# Mutating a nanobody against a staphylococcal YokE-like PH domain protein

The target is a YokE-like PH domain-containing protein from Staphylococcus.

Target sequence: MIPLFYMITEGVSMNKIKNESLQVLASMLIINANYVHGTLYLKEDGVHFKANGLLADKEIRSHFLFNEIQHIKFGFSFKPYRIVIKTFSDEAYIFDFVAKQEGKALVQVVKQNLSRA

Starting nanobody, numbered sequentially rather than by an antibody scheme: QVQLQESGGGLVQAGGSLRLSCAASGTIPGPRREGWYRQAPGKEREFVATIGRRRNILYADSVKGRFTISRDNAKNTVYLQMNSLKPEDTAVYYCAVEPRGRQPIIILELYWGQGTQVTVSS

Nothing here has been tested at the bench: all structures and effects on binding are computed.

## R33N/G101P/I105L

Binder R33, in CDR1, rests against target F78 and sits near the like charge of target K79. In CDR3, G101 and I105 make no lasting contact. With all three mutated, computed binding is about level, so the starting design remains the parent sequence.

N33 keeps the F78 contact, P101 stays clear of the target, and L105 grazes target A92. Removing the charge clash brings no net benefit in this combination.

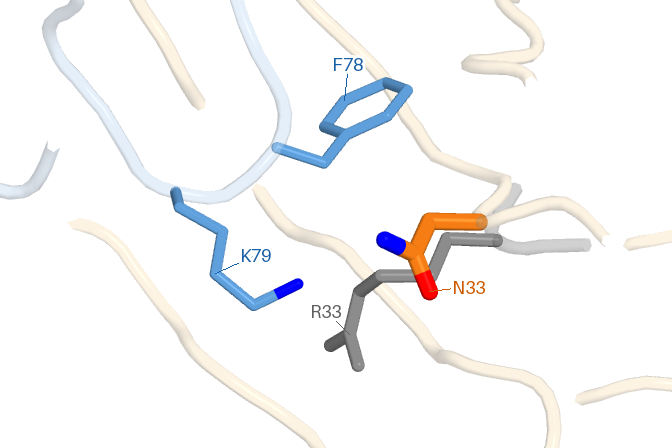
R33N beside target F78 and K79, with the old side chain in gray, the new one in orange and target residues in blue. Dashes in these pictures mark polar contacts in a single prediction; the text goes by what most predictions agree on, which may be fewer bonds.

## E98P/I107L/L110W

These are all CDR3 positions. E98 forms a salt bridge with target R82, I107 lies against target V84, and L110 covers target F76, S77 and F78. The combination is predicted to be severely damaging and is dropped.

The model finds no reliable binding pose. Proline cannot make the salt bridge and tryptophan needs much more room than leucine, but this variant cannot separate their effects.

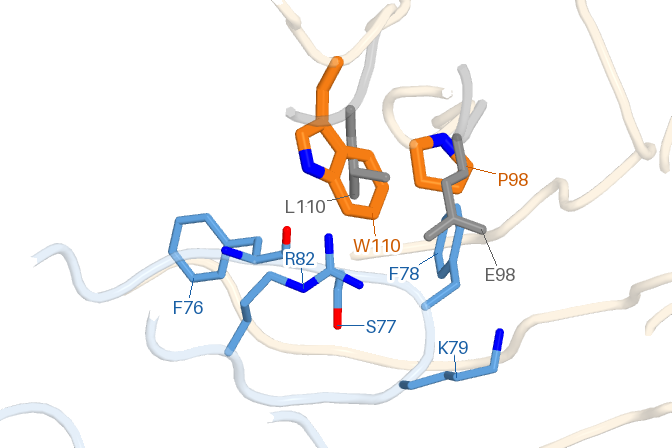
L110W and E98P overlaid on the parent pose, near target F76, S77, F78 and R82.

## L110G

This mutation removes the binder side chain that lies across target F76, S77 and F78. Computed binding goes down sharply, and the parent sequence stays.

No convincing complex emerges. The likely reason is that glycine leaves the two target rings without a hydrophobic partner, while also loosening CDR3.

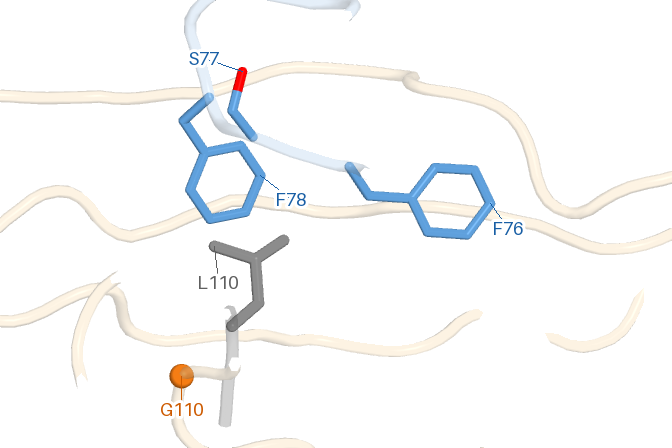
L110G overlaid on the parent pose, with target F76, S77 and F78.

## G35M

Binder G35, in CDR1, only brushes target F78. The methionine variant ranks far lower and is set aside.

Its placement on the target is uncertain. A glycine with so little contact can look like spare space, but its lack of a side chain may be what makes room for the target's ring.

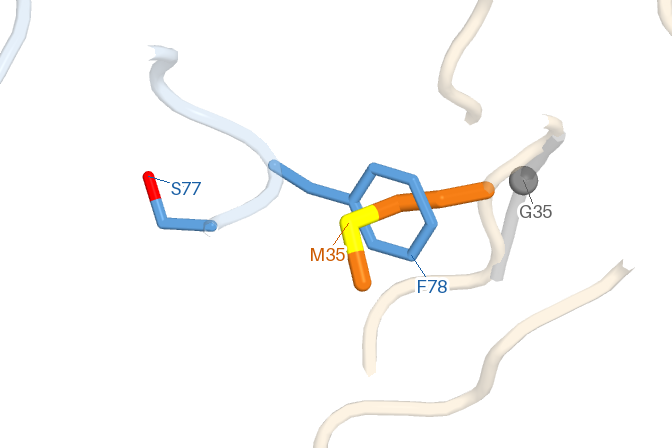
G35M overlaid on the parent pose, next to target S77 and F78.

## E98D

Here the binder's salt-bridge partner for target R82 keeps its charge but loses one methylene. The predicted damage is large, so glutamate stays.

There is no dependable pose to inspect. Charge alone is evidently insufficient, and aspartate may be too short to hold its carboxylate in the right place.

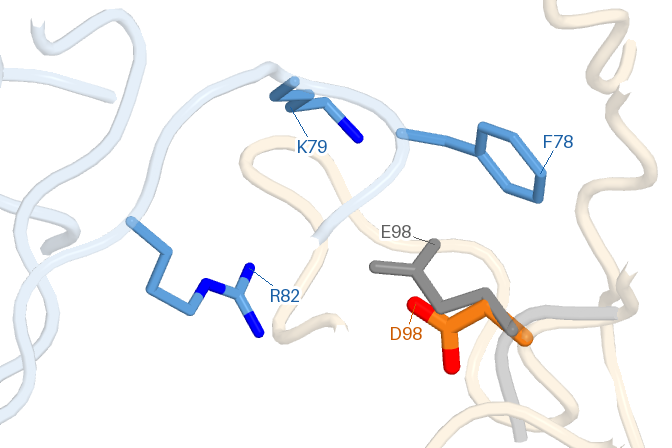
E98D overlaid on the parent pose, with target F78, K79 and R82.

## G35Y/I107V/L110I

In the parent sequence, G35 skims target F78, I107 touches target V84, and L110 sits on target F76 through F78. Computed binding falls steeply, and none of the mutations is kept.

The model cannot dock this variant with confidence. Given G35M, crowding by tyrosine is a reasonable suspect, which leaves the two conservative swaps unjudged.

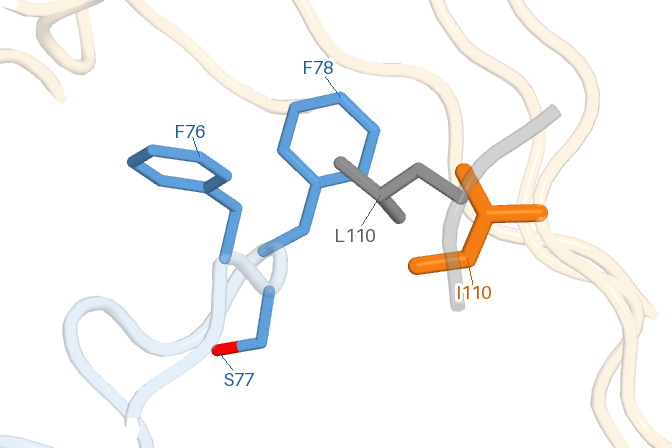
L110I overlaid on the parent pose, against target F76, S77 and F78.

## R33M

The binder arginine that touches target F78, close to the positive target K79, now changes on its own. Methionine is predicted to be advantageous, and this variant becomes the parent sequence.

M33 still packs against F78, and binder E98 gains a hydrogen bond to that residue's backbone. Methionine plausibly keeps a long, nonpolar contact while shedding the repulsion. Charge may not be the whole story, since the earlier variant carrying neutral N33 made no headway.

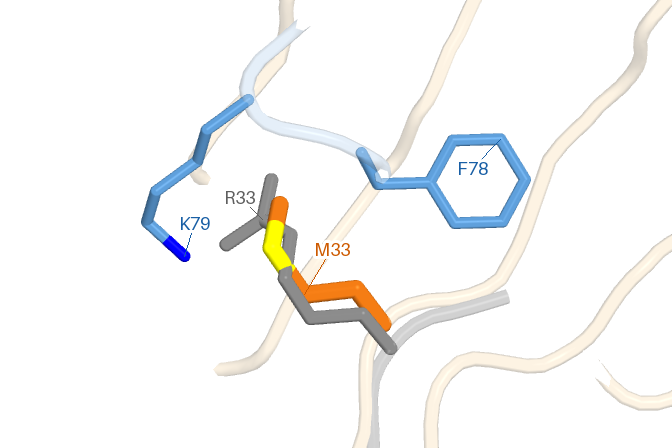
R33M alongside target F78 and K79.

## E109W

Binder E109, in CDR3, pairs with target K73 through a salt bridge. With tryptophan there, the design ranks lower, and the R33M parent sequence is retained.

W109 spreads over target K73, F74, G75, R82 and V84. That broader contact apparently fails to repay the lost charge pair or the cost of fitting a bulky ring. Touching more of the target does not guarantee a better prediction.

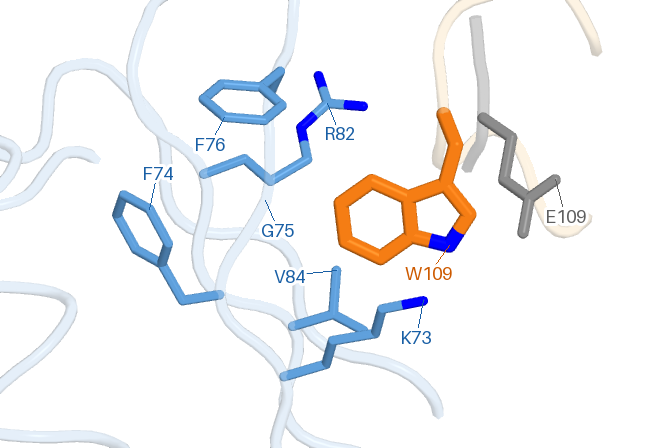
E109W with target K73, F74, G75, R82 and V84.

## G35N

The binder glycine at the edge of target F78 becomes a modestly sized polar residue. Computed binding drops a long way, and the mutation is discarded.

Again no trustworthy pose appears. Asparagine faring like methionine suggests that the trouble lies in adding a side chain, whatever its polarity.

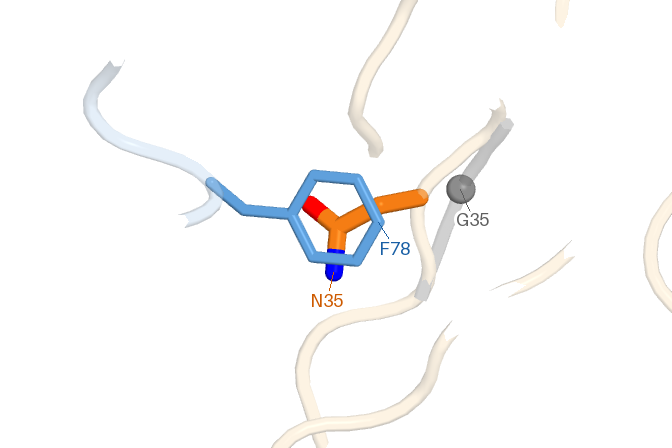
G35N overlaid on the parent pose, near target F78.

## L110K

Lysine replaces the binder leucine lying on target F76, S77 and F78. This variant ranks far below the parent sequence and goes no further.

The binding mode is unresolved. Lysine probably brings an unwelcome charge to a nonpolar patch, and it lacks leucine's branched shape.

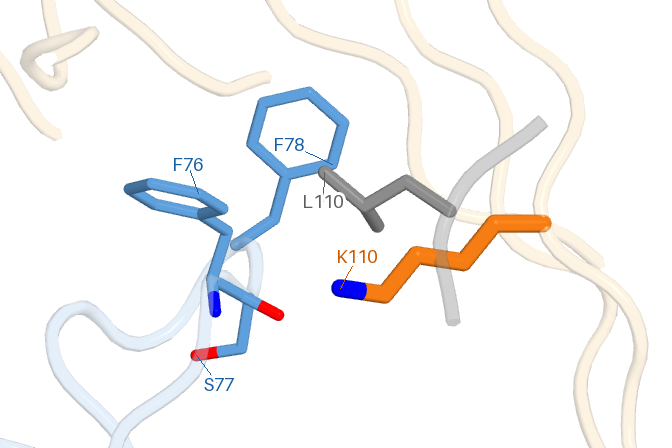
L110K overlaid on the parent pose, facing target F76, S77 and F78.

## G35K

A long, positive side chain goes in where binder G35 lightly meets target F78. It is predicted to be highly damaging, so glycine remains.

The model settles on no firm arrangement. Repulsion from target K79 could contribute, but crowding is the simpler inference because it also covers the uncharged replacements.

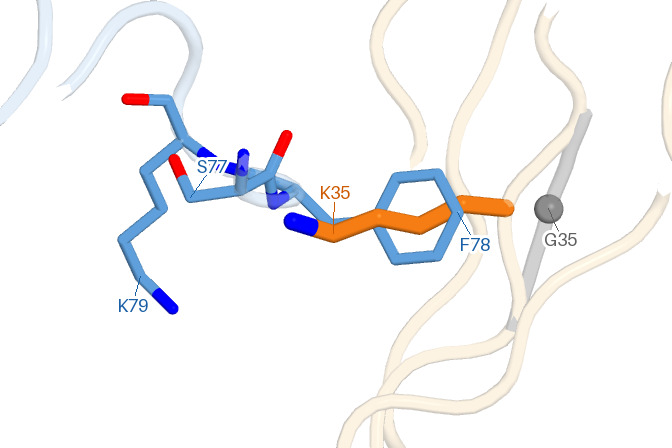
G35K overlaid on the parent pose, with target S77, F78 and K79.

## R32I/M33N/E34M

Along the binder's CDR1, R32 has no persistent contact, M33 leans on target F78, and E34 just reaches the same residue. The set is predicted to be tolerated, with no clear gain, so the parent sequence is unchanged.

The new residues make much the same contacts as the old. Elsewhere, binder E98 loses both its hydrogen bond to the target F78 backbone and its salt bridge to target R82, and binder L108 leaves target I94. The contacts do not explain why these losses cost so little.

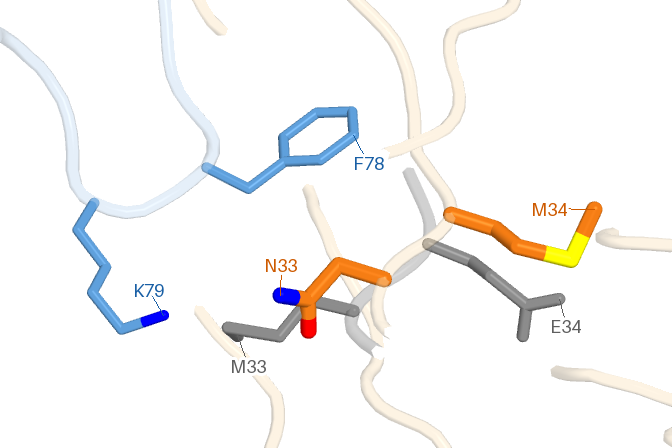
M33N and E34M near target F78 and K79.

## E98V

In the current parent sequence, binder E98 touches target S77, hydrogen-bonds to the target F78 backbone and pairs with target R82. Valine sends computed binding far down and is not adopted.

No credible pose is found. Valine has neither glutamate's reach nor its polar tip. Since the previous variant tolerated losing the salt bridge, glutamate's length and fit may matter as much as that particular bond.

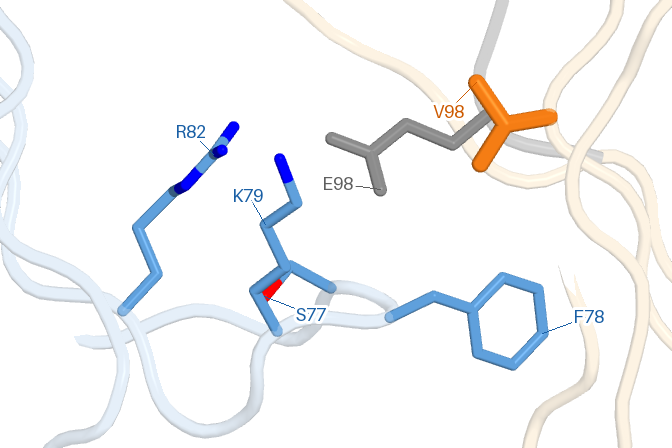
E98V with target S77, F78, K79 and R82.

## L110Y

An aromatic ring takes the place of the binder leucine contacting target F76, S77 and F78. The result is a much lower rank, and leucine is kept.

The complex is not reliably modelled. Stacking with the target's phenylalanines sounds attractive, but the space seems shaped for a compact aliphatic group.

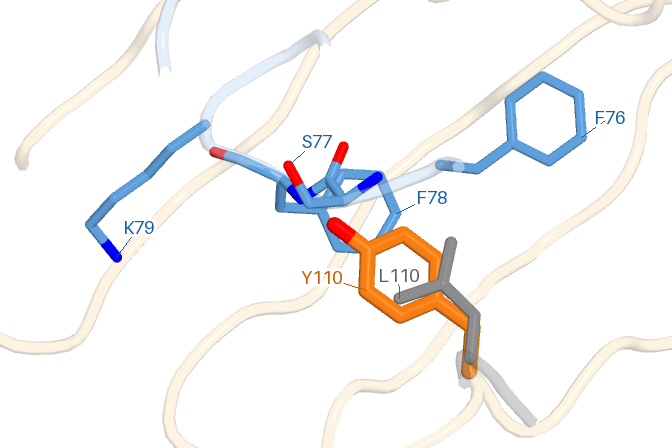
L110Y overlaid on the parent pose, beside target F76, S77 and F78.

## T50I/I107S/E109K

Binder T50, in CDR2, contacts target F78. I107 now only grazes target R82, and E109 holds its salt bridge to target K73. Together the mutations are predicted to do heavy damage, and the parent sequence stands.

The pose is too uncertain to read. Isoleucine could crowd F78 and lysine could repel K73, but neither is tested alone.

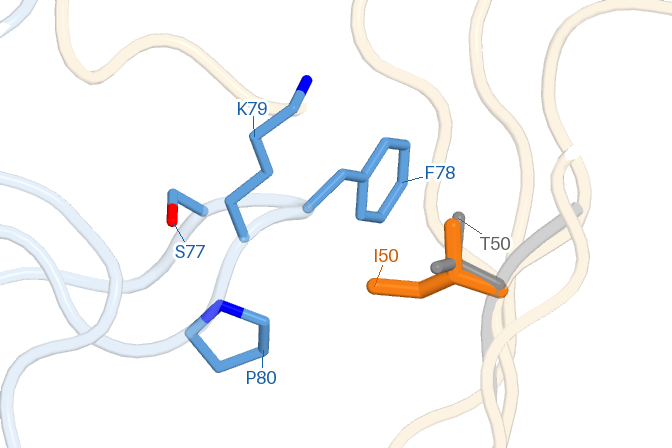
T50I near target S77, F78, K79 and P80.

## L110W

Tryptophan, previously part of a triple mutation, now singly replaces the binder leucine on target F76 through F78. Computed binding goes down drastically, so it is not carried forward.

No well-defined pose results. This mutation is enough to cause a collapse, and could account for the earlier triple's. With smaller, larger and charged replacements all faring poorly, the site appears to need a close match in shape.

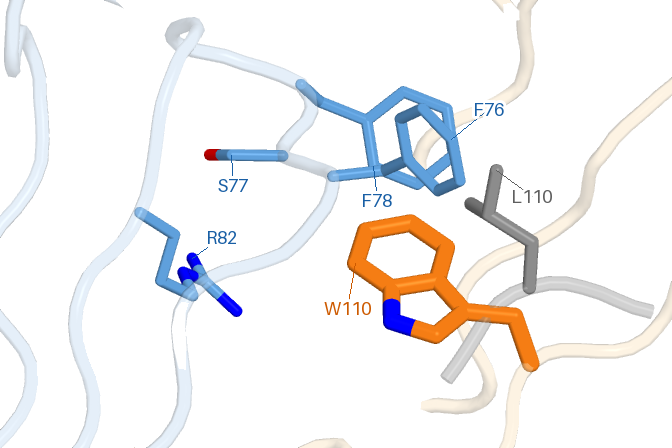
L110W with target F76, S77, F78 and R82.

## I57T/P104S/I107N

Binder I57 in CDR2 and P104 in CDR3 have no consistent target contact, while I107 has only a glancing one with target R82. This variant ranks far higher and becomes the parent sequence.

None of the new side chains holds on to the target, but the contacts around them shift. Binder R102 gains a hydrogen bond to the target A92 backbone, binder I105 packs against target R82, and binder I106 meets A92. Meanwhile, binder L108 leaves target I94, and the salt bridge from binder E109 to target K73 disappears.

A plausible reading is that CDR3 resettles, laying its existing hydrophobic residues on the target's strands. Removing a proline could permit that, but no single mutation can be given the credit.

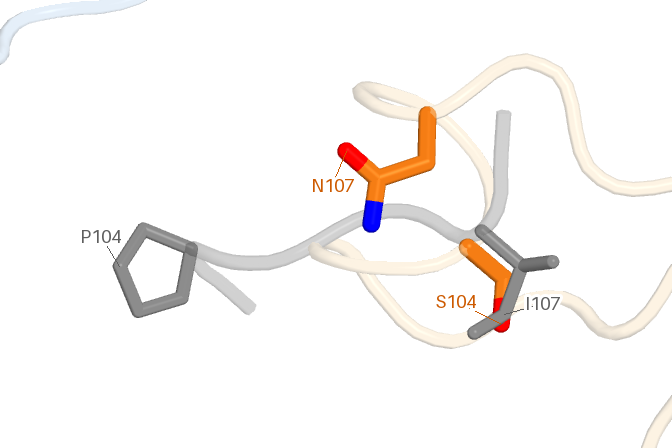
I107N and P104S, with the old binder overlaid on the new pose and no target residue close enough to draw.

## The resulting design

The best design is R33M/I57T/P104S/I107N. It ranks far above the start and has a confidently predicted interface.

Final sequence: QVQLQESGGGLVQAGGSLRLSCAASGTIPGPRMEGWYRQAPGKEREFVATIGRRRNTLYADSVKGRFTISRDNAKNTVYLQMNSLKPEDTAVYYCAVEPRGRQSIINLELYWGQGTQVTVSS

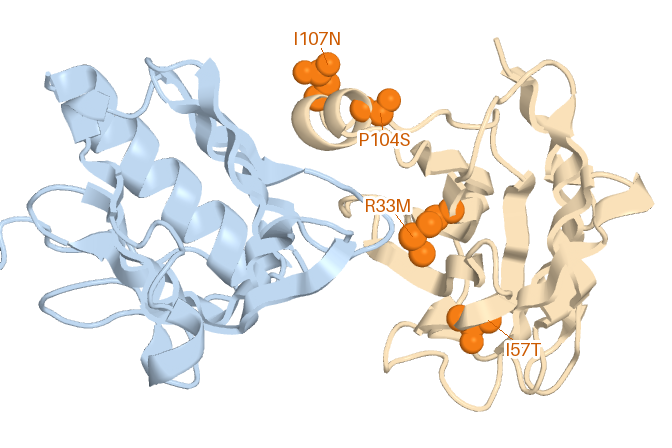
The whole final complex, with the target in pale blue, the binder in pale orange and the mutated side chains as orange spheres.

## What this target wants

The predictions favor a snug, mostly hydrophobic grip on the target loop from F76 to Y81. Binder M33, Y37, F47, T50, A96, E98 and L110 surround target F78, while binder Y37, R45, L110 and W112 meet target F76. Binder F47 and L58 cover target P80, and binder E44 pairs with target K104. The framework contacts were never mutated, so their importance is inferred from the structure alone.

Among the residues tried, the model strongly prefers glycine at binder position 35, full-length glutamate at 98 and leucine at 110. At 33, near target K79, it favors neutral methionine over arginine.

The target's strands offer a second surface, including R82, V84, A92 and I94, along which binder I105, I106 and L108 lie. Polar residues at binder positions 57, 104 and 107 are favored as a set, probably through indirect effects.

The predictions argue against filling the apparent gap at binder position 35, shortening 98, or changing the size or charge of 110. Tryptophan at 109 is also disfavored, even though the glutamate's salt bridge is absent from the best design.